Substitutions in a nanobody modelled against the bacterial ribonuclease VapC

The starting design was a nanobody (VHH) of 119 residues that lay against a largely helical face of the bacterial ribonuclease VapC, touching it with all three CDR loops. All structures and binding effects described here were computed, and none was measured. Residues are numbered sequentially along each chain, without an antibody numbering scheme.

Target sequence: MFIETSVVIAVLAGEEDAADWSRRIGQASIRITSPLVVLEAAMRLSSKLVVEPLFAEKAIEEFLREAEIEVVPIEIGDAKLAIQAFSNYGKGRGHPAQLNLADCLSYASAKSRGMPLLYKGKDFSHTDLA

Starting design: QVQLVESGGGLVQAGGSLRLSCAASGYTSGIFFNGWYRQAPGKERELVAGIIVRDGLTYYADSVKGRFTISRDNAKNTVYLQMNSLKPEDTAVYYCAALSFRGGLGYYWGQGTQVTVSS

In silico complex, binder last:
């Protein structure tokens, strides 16, 4: 299971549904994410919680370690899949999914590994990974 | 499971001090983050102070920097919030939180303790 940025934020920011996301992460036998999710989560948490990005990074690192979530590399094959995802689902491409840069790479990372996405909200709900 | 019990809240005059305590019990060995959150009526819950258990790194909201101190007694599994130079704007219900992934769900909350700062 690929753990997407919105889920990391829901858990670490203590959103009302954090306990449900934590349970769903705990039920997955294989848990992965990417370096771009780490960056995006750090940026969004630092803004949401008004903290230094390096503190947000430390909180994310501890979470990934305790939840046994592996950070997998972004590879050249992922770029090709991300470009396809942008073409099909990208923001401004006339598709309901409206995927941004990070979404396209999260899509590619899950797709290339044959893994489901764990996500919050509707960004991926109109993709073939819904 | 982890259970969190707050204590130390109450009524205090502006400029005064309070020390909040949060005792953790149950399956505490997996706790990696402790936080103090607060929620005033009609406002969203906000993180006030946080601590990373493994290296002791701390965070403070700008509104409390220099006035509040978070600390943790690892032997007692207890986290503290020392609140000095209290202001009426600090009036809220204060919640302690623990983040852990051992023994089930990763996020645990206390019941909250009221802090009221009179002018």
């Amino acid at each position: 299971m690929f753990i997407e940025t919105s889920v990391v934020i829901a858990v670490l920011a203590g959103e009302e549904d954090a306990a449900d996301w934590s349970r769903r992460i705990g039920q997955a036998s294989i848990r992965i994410t990417s370096p771009l999710v780490v960056l995006e989560a750090a940026m969004r948490l630092s803004s949401k919680l008004v903290v230094e990005p390096l503190f947000a990074e430390k909180a994310i690192e501890e979470f990934l370690r305790e939840a046994e979530i592996e950070v997998v590399p972004i590879e050249i094959g992922d770029a090709k899949l991300a470009i396809q995802a942008f073409s099909n689902y990208g923001k401004g491409r006339g598709h309901p999914a409206q995927l941004n840069l990070a979404d396209c790479l999260s899509y590619a990372s899950a797709k290339s590994r044959g893994m489901p996405l764990l996500y919050k909200g509707k960004d991926f709900s109109h993709t073939d990974l819904a | 499971q982890v259970q969190l019990v707050e204590s130390g809240g109450g009524l205090v005059q502006a400029g005064g001090s309070l020390r909040l305590s949060c005792a953790a019990s149950g399956y505490t060995s997996g706790i990696f983050f402790n936080g103090w959150y607060r929620q005033a009526p009609g406002k969203e819950r906000e993180l006030v102070a946080g601590i990373i258990v493994r290296d002791g790194l701390t965070y403070y909201a700008d509104s409390v920097k220099g006035r509040f101190t978070i600390s943790r007694d690892n032997a007692k599994n207890t986290v503290y919030l020392q609140m000095n130079s209290l202001k009426p704007e600090d009036t809220a219900v204060y919640y302690c939180a623990a983040l852990s992934f051992r023994g089930g769900l990763g996020y645990y909350w206390g019941q909250g303790t009221q802090v009221t700062v009179s002018s």

In the starting model, binder F32 in CDR1 rested against target E62, F63 and E66. In CDR2, binder I52, L57 and Y59 covered target V51, F55, K58, A59 and E62, and Y59 also hydrogen-bonded to the backbone of target L49 and V50. Binder R54 and D55 formed salt bridges with target E62 and K58, respectively.

In CDR3, binder F101 lay among target S22, F63, E66 and A67, and binder R102 paired with target E66. Binder L99, L105 and Y107 reached the N-terminal part of the target, between V11 and R23. Each mutant was made from the best design so far and compared with it.

Once I52→H was in the CDR2 sequence, predicted affinity was lower. The isoleucine had rested against target A59 and E62, whereas the histidine mutant could not be placed on the target with confidence. A flat, polar ring may be a poor replacement for an aliphatic side chain beside an alanine, but there were no reliable new contacts to check this against.

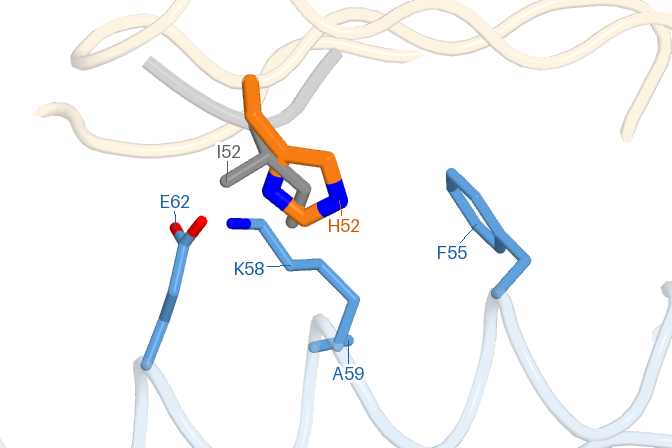
Close-up of I52→H with target F55, K58, A59 and E62, showing the old side chain in gray, the new one in orange and the target's residues in blue. Throughout, dashed lines are the polar contacts of just the one model drawn; the discussion ignores those that don't recur across predictions.

When L57→T was modelled, it came out about level with the best design so far. This CDR2 leucine had touched target F55 and K58. The shorter threonine kept only K58, and binder Y59 lost its hydrogen bond to the backbone of target V50. Neither lost interaction seemed essential in this setting, and the starting design was retained.

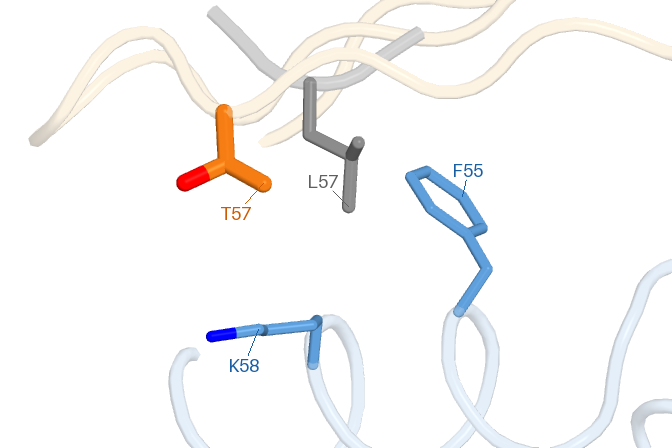
Close-up of L57→T with target F55 and K58.

With T58→R, the binder appeared in the prediction to hold the target about as tightly as before. The CDR2 threonine had only grazed target F55, and the arginine made no persistent contact with the target. A long, charged side chain was probably tolerated because this position lay at the margin of the interface. The substitution was not kept.

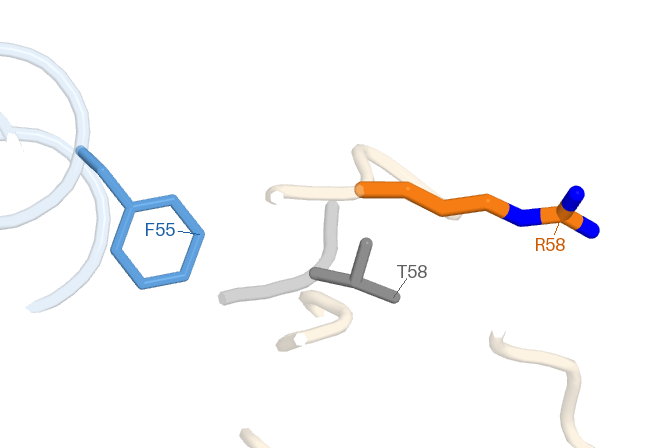
Close-up of T58→R with target F55.

The mutant carrying R54→K in CDR2 was predicted to bind the target less readily. The arginine had lain against target E62 and formed a salt bridge with it, despite the nearby positive charge of target R65. With lysine, the binding geometry was too uncertain to assign contacts. Since both residues are positive, the result suggested that arginine's longer reach or broad guanidinium group mattered beyond charge alone.

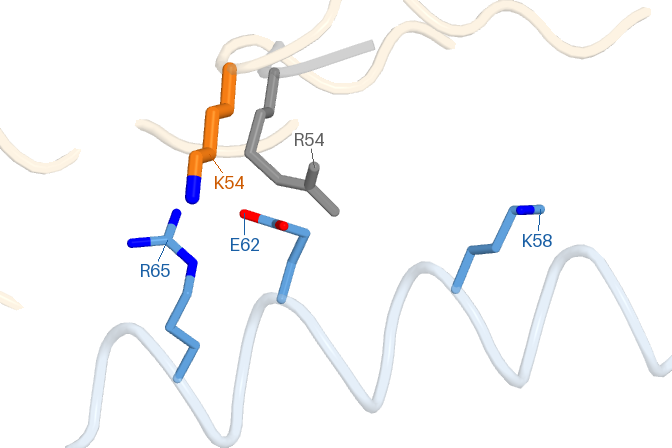
Close-up of R54→K with target K58, E62 and R65.

For I52→V, computed binding went down. Valine keeps the branched, nonpolar character of isoleucine but is one carbon smaller, and it may have been too short to fill the space against target A59 and E62. As with histidine, no dependable arrangement of the complex emerged, so this explanation remained an inference. The isoleucine stayed.

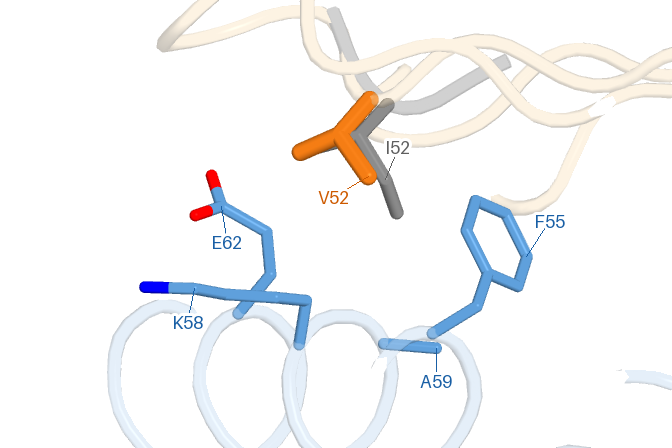
Close-up of I52→V with target F55, K58, A59 and E62.

Mutant L105→I behaved in the model as a binder roughly equivalent to the best design so far. The CDR3 leucine had contacted target A19 and R23, while the isoleucine met target G26 instead. Exchanging one set of partners for another at no evident cost suggested that this side chain had no closely fitted site. Leucine was retained.

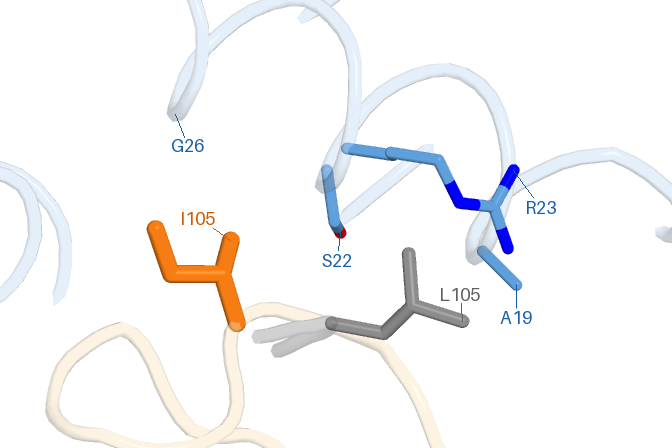
Close-up of L105→I with target A19, S22, R23 and G26.

Once G106→P was introduced into CDR3, predicted affinity was higher. The glycine had made only glancing contact with target S22, whereas the proline ring settled against A18, A19 and S22. Elsewhere, binder F32 gained contact with target L12, and binder R102 added a hydrogen bond to the backbone of target E66 and a salt bridge with target E68.

Proline supplies a compact nonpolar surface suited to these small helical residues, and it restricts a backbone that glycine leaves flexible. Either property could have contributed. This mutant became the best design so far.

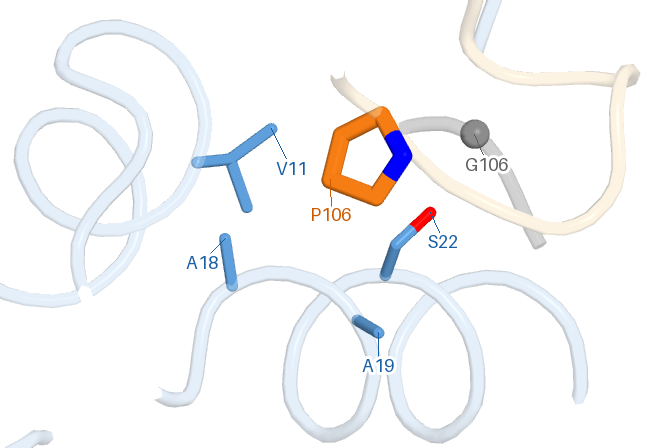
Close-up of G106→P with target V11, A18, A19 and S22.

When Y107→W was modelled, it came out far ahead of the best design so far. In the proline-containing design, this CDR3 tyrosine had hydrogen-bonded to the backbone of target L12 and touched A13 and G14. The tryptophan bonded to the backbone of target V11 instead and lay against L12 and G14.

The indole offers a broader nonpolar face together with an NH donor, so it plausibly covered the leucine while still satisfying a backbone carbonyl near the end of the target helix. The substitution was carried forward with G106→P.

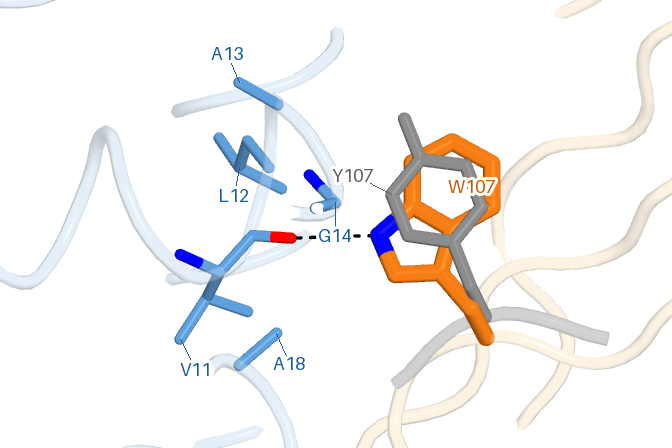
Close-up of Y107→W with target V11, L12, A13, G14 and A18.

With Y59→T, the modelled binder appeared to hold the target more tightly. The CDR2 tyrosine had hydrogen-bonded to the backbone of target V50 and touched V51 and F55, and the threonine kept only the contact with F55. The contacts did not explain the gain. A smaller side chain may have let the binder sit more comfortably beside this target loop, although that was not established. Y59→T joined the two CDR3 substitutions in the best design so far.

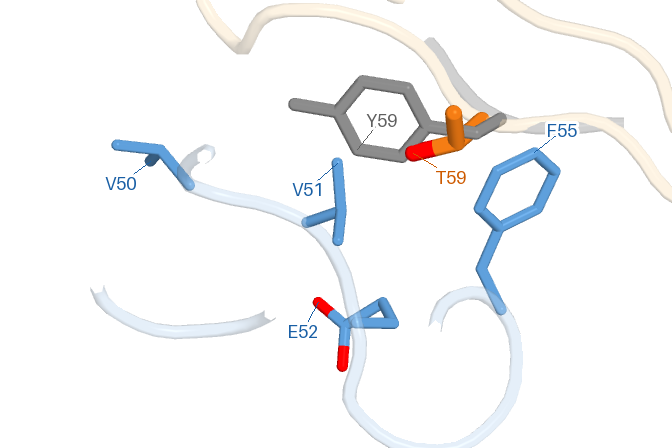
Close-up of Y59→T with target V50, V51, E52 and F55.

The mutant carrying F101→L in CDR3 was predicted to bind the target about as readily as before. The phenylalanine had by then bridged two target helices, meeting S22, I25 and G26 on one and F63, E66 and A67 on the other. Leucine kept only the second group, and binder L99 lost its contact with target L12. The aromatic ring's additional reach therefore seemed dispensable, but leucine offered no clear advantage and was not adopted.

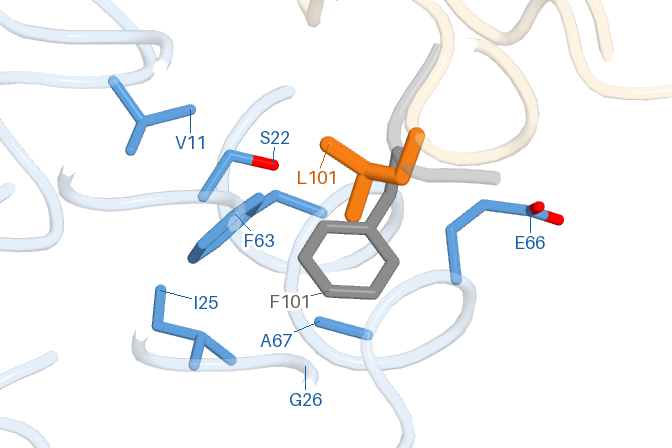
Close-up of F101→L with target V11, S22, I25, G26, F63, E66 and A67.

For F101→V, computed binding stayed about the same. Like leucine, the still smaller valine gave up target S22, I25 and G26 while remaining against F63, E66 and A67. Together, these mutants suggested that nonpolar contact with the helix bearing F63 was sufficient here, across a range of side-chain sizes. Phenylalanine remained in place.

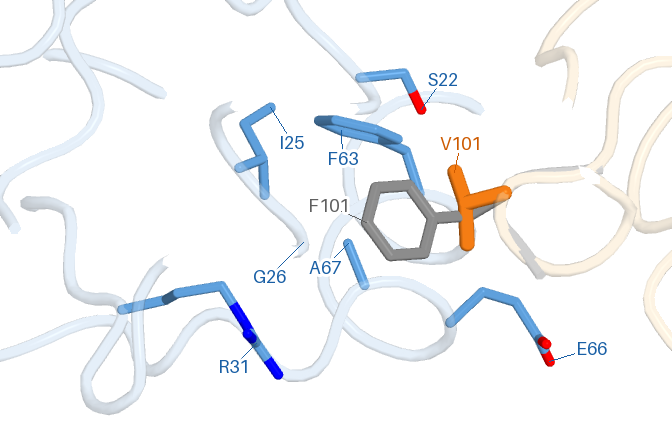
Close-up of F101→V with target S22, I25, G26, R31, F63, E66 and A67.

Mutant I52→L behaved in the model much like the best design so far. In this design the isoleucine had touched target F55, K58, A59 and E62, and leucine preserved all of these except E62. Its tolerance, set against the results for valine and histidine, was consistent with a need for an aliphatic side chain of isoleucine's size. Those two mutants had been made in the starting design, however, so the comparison was indirect. Isoleucine was kept.

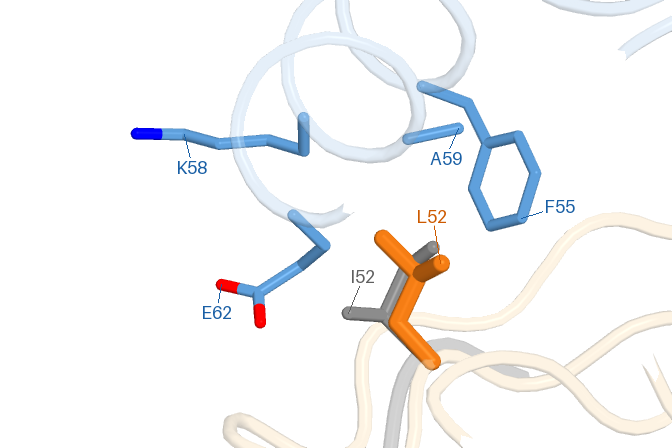
Close-up of I52→L with target F55, K58, A59 and E62.

Once F32→D was in CDR1, predicted affinity was much lower. The phenylalanine had lain against target L12, E62, F63 and E66. The aspartate retained contact only with E66 and brought its negative charge close to both glutamates. Binder R54 gained a salt bridge with target E66, binder F101 shifted from target S22 and I25 toward L12 and E62, and binder L99 lost target L12.

The penalty probably combined charge repulsion with the loss of nonpolar cover over target L12 and F63, although this mutant could not separate the two. The substitution was discarded.

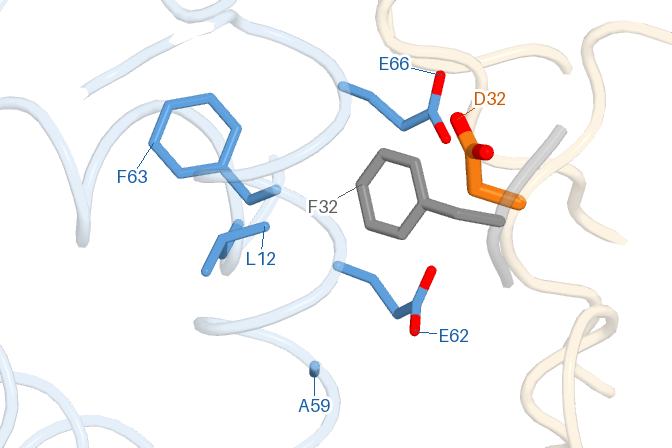
Close-up of F32→D with target L12, A59, E62, F63 and E66.

When P106→F was modelled, it came out behind the best design so far. The proline had fitted against target A18, A19 and S22. Phenylalanine kept S22 but left both alanines and reached toward target V11 and F63. Binder W107 gained target A13, while binder F101 lost target F63 and binder L99 lost target L12.

The large ring may have displaced its CDR3 neighbours, and the loop also lost proline's backbone restraint. Proline, which had now been favored over both glycine and phenylalanine, was retained.

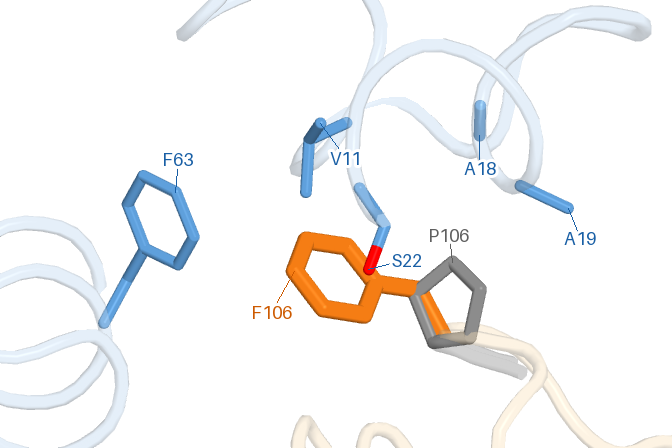
Close-up of P106→F with target V11, A18, A19, S22 and F63.

With L105→E, the binder appeared in the prediction to hold the target about as tightly as before. In this design the leucine had only brushed target A19, and the glutamate did the same. Acceptance of a charge here, as of isoleucine earlier, pointed to a peripheral and probably solvent-exposed position. The substitution was not carried forward.

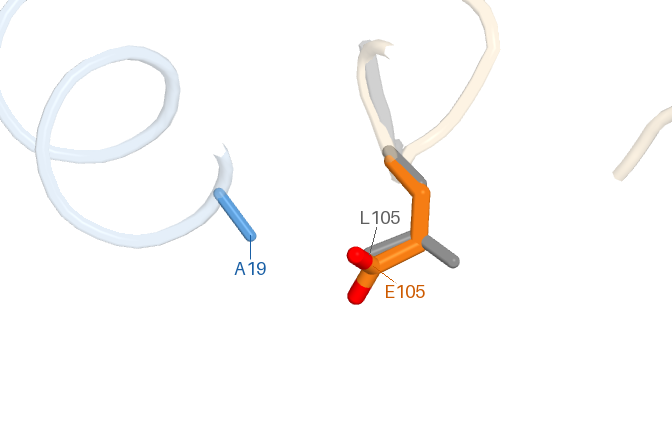
Close-up of L105→E with target A19.

The mutant carrying L99→I in CDR3 was predicted to bind the target about as readily as the best design so far. The leucine had rested against target L12, which the isoleucine only skimmed, while binder W107 gained contact with target A13. These small changes may have offset each other, or the contact with L12 may have contributed little. Leucine was kept.

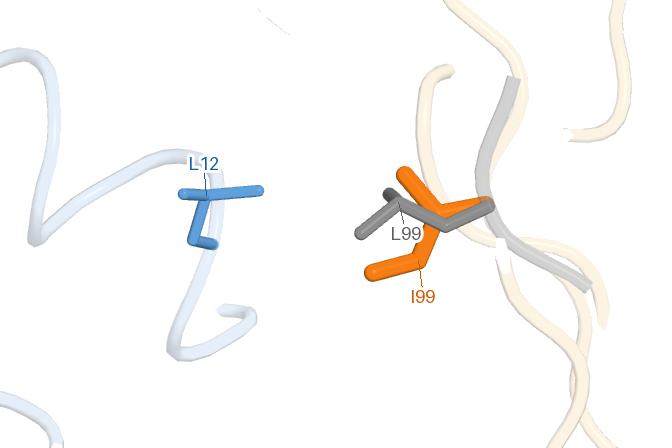
Close-up of L99→I with target L12.

The best design overall was Y59→T + G106→P + Y107→W. It was predicted to bind far better than the starting design, and its interface was modelled with confidence.

Final design: QVQLVESGGGLVQAGGSLRLSCAASGYTSGIFFNGWYRQAPGKERELVAGIIVRDGLTTYADSVKGRFTISRDNAKNTVYLQMNSLKPEDTAVYYCAALSFRGGLPWYWGQGTQVTVSS

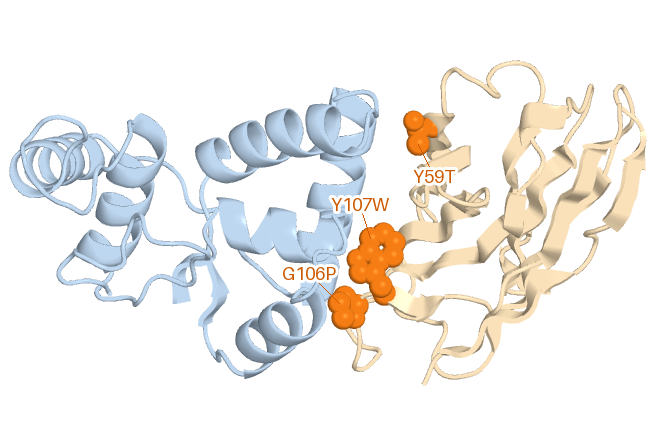
The whole final complex, with the target in pale blue, the binder in pale orange and the side chains that differ from the starting design as orange spheres.

Taken together, the predictions favored a largely nonpolar interface anchored by CDR1 and CDR3. They supported phenylalanine at binder position 32, over target L12 and F63, and tryptophan at 107, covering target L12 and G14 while hydrogen-bonding to the backbone of V11. At 106 they favored a compact, rigid proline against target A18, A19 and S22. Phenylalanine, leucine or valine served about equally at 101, beside target F63, E66 and A67.

In CDR2, the predictions favored isoleucine or leucine at 52 against target F55, K58 and A59, and threonine over tyrosine at 59 beside target F55. They preferred arginine at 54, next to target E62, although its original salt bridge was absent from the final model. Binder F33 against target F55 and the salt bridge from binder R102 to target E66 were also part of the final interface, but neither residue was varied. Positions 57, 58, 99 and 105 tolerated the substitutions tried.

The predictions argued most strongly against an acidic residue at binder position 32, near target E62 and E66. They also disfavored histidine or valine at 52, lysine at 54, and either a flexible glycine or a bulky phenylalanine at 106.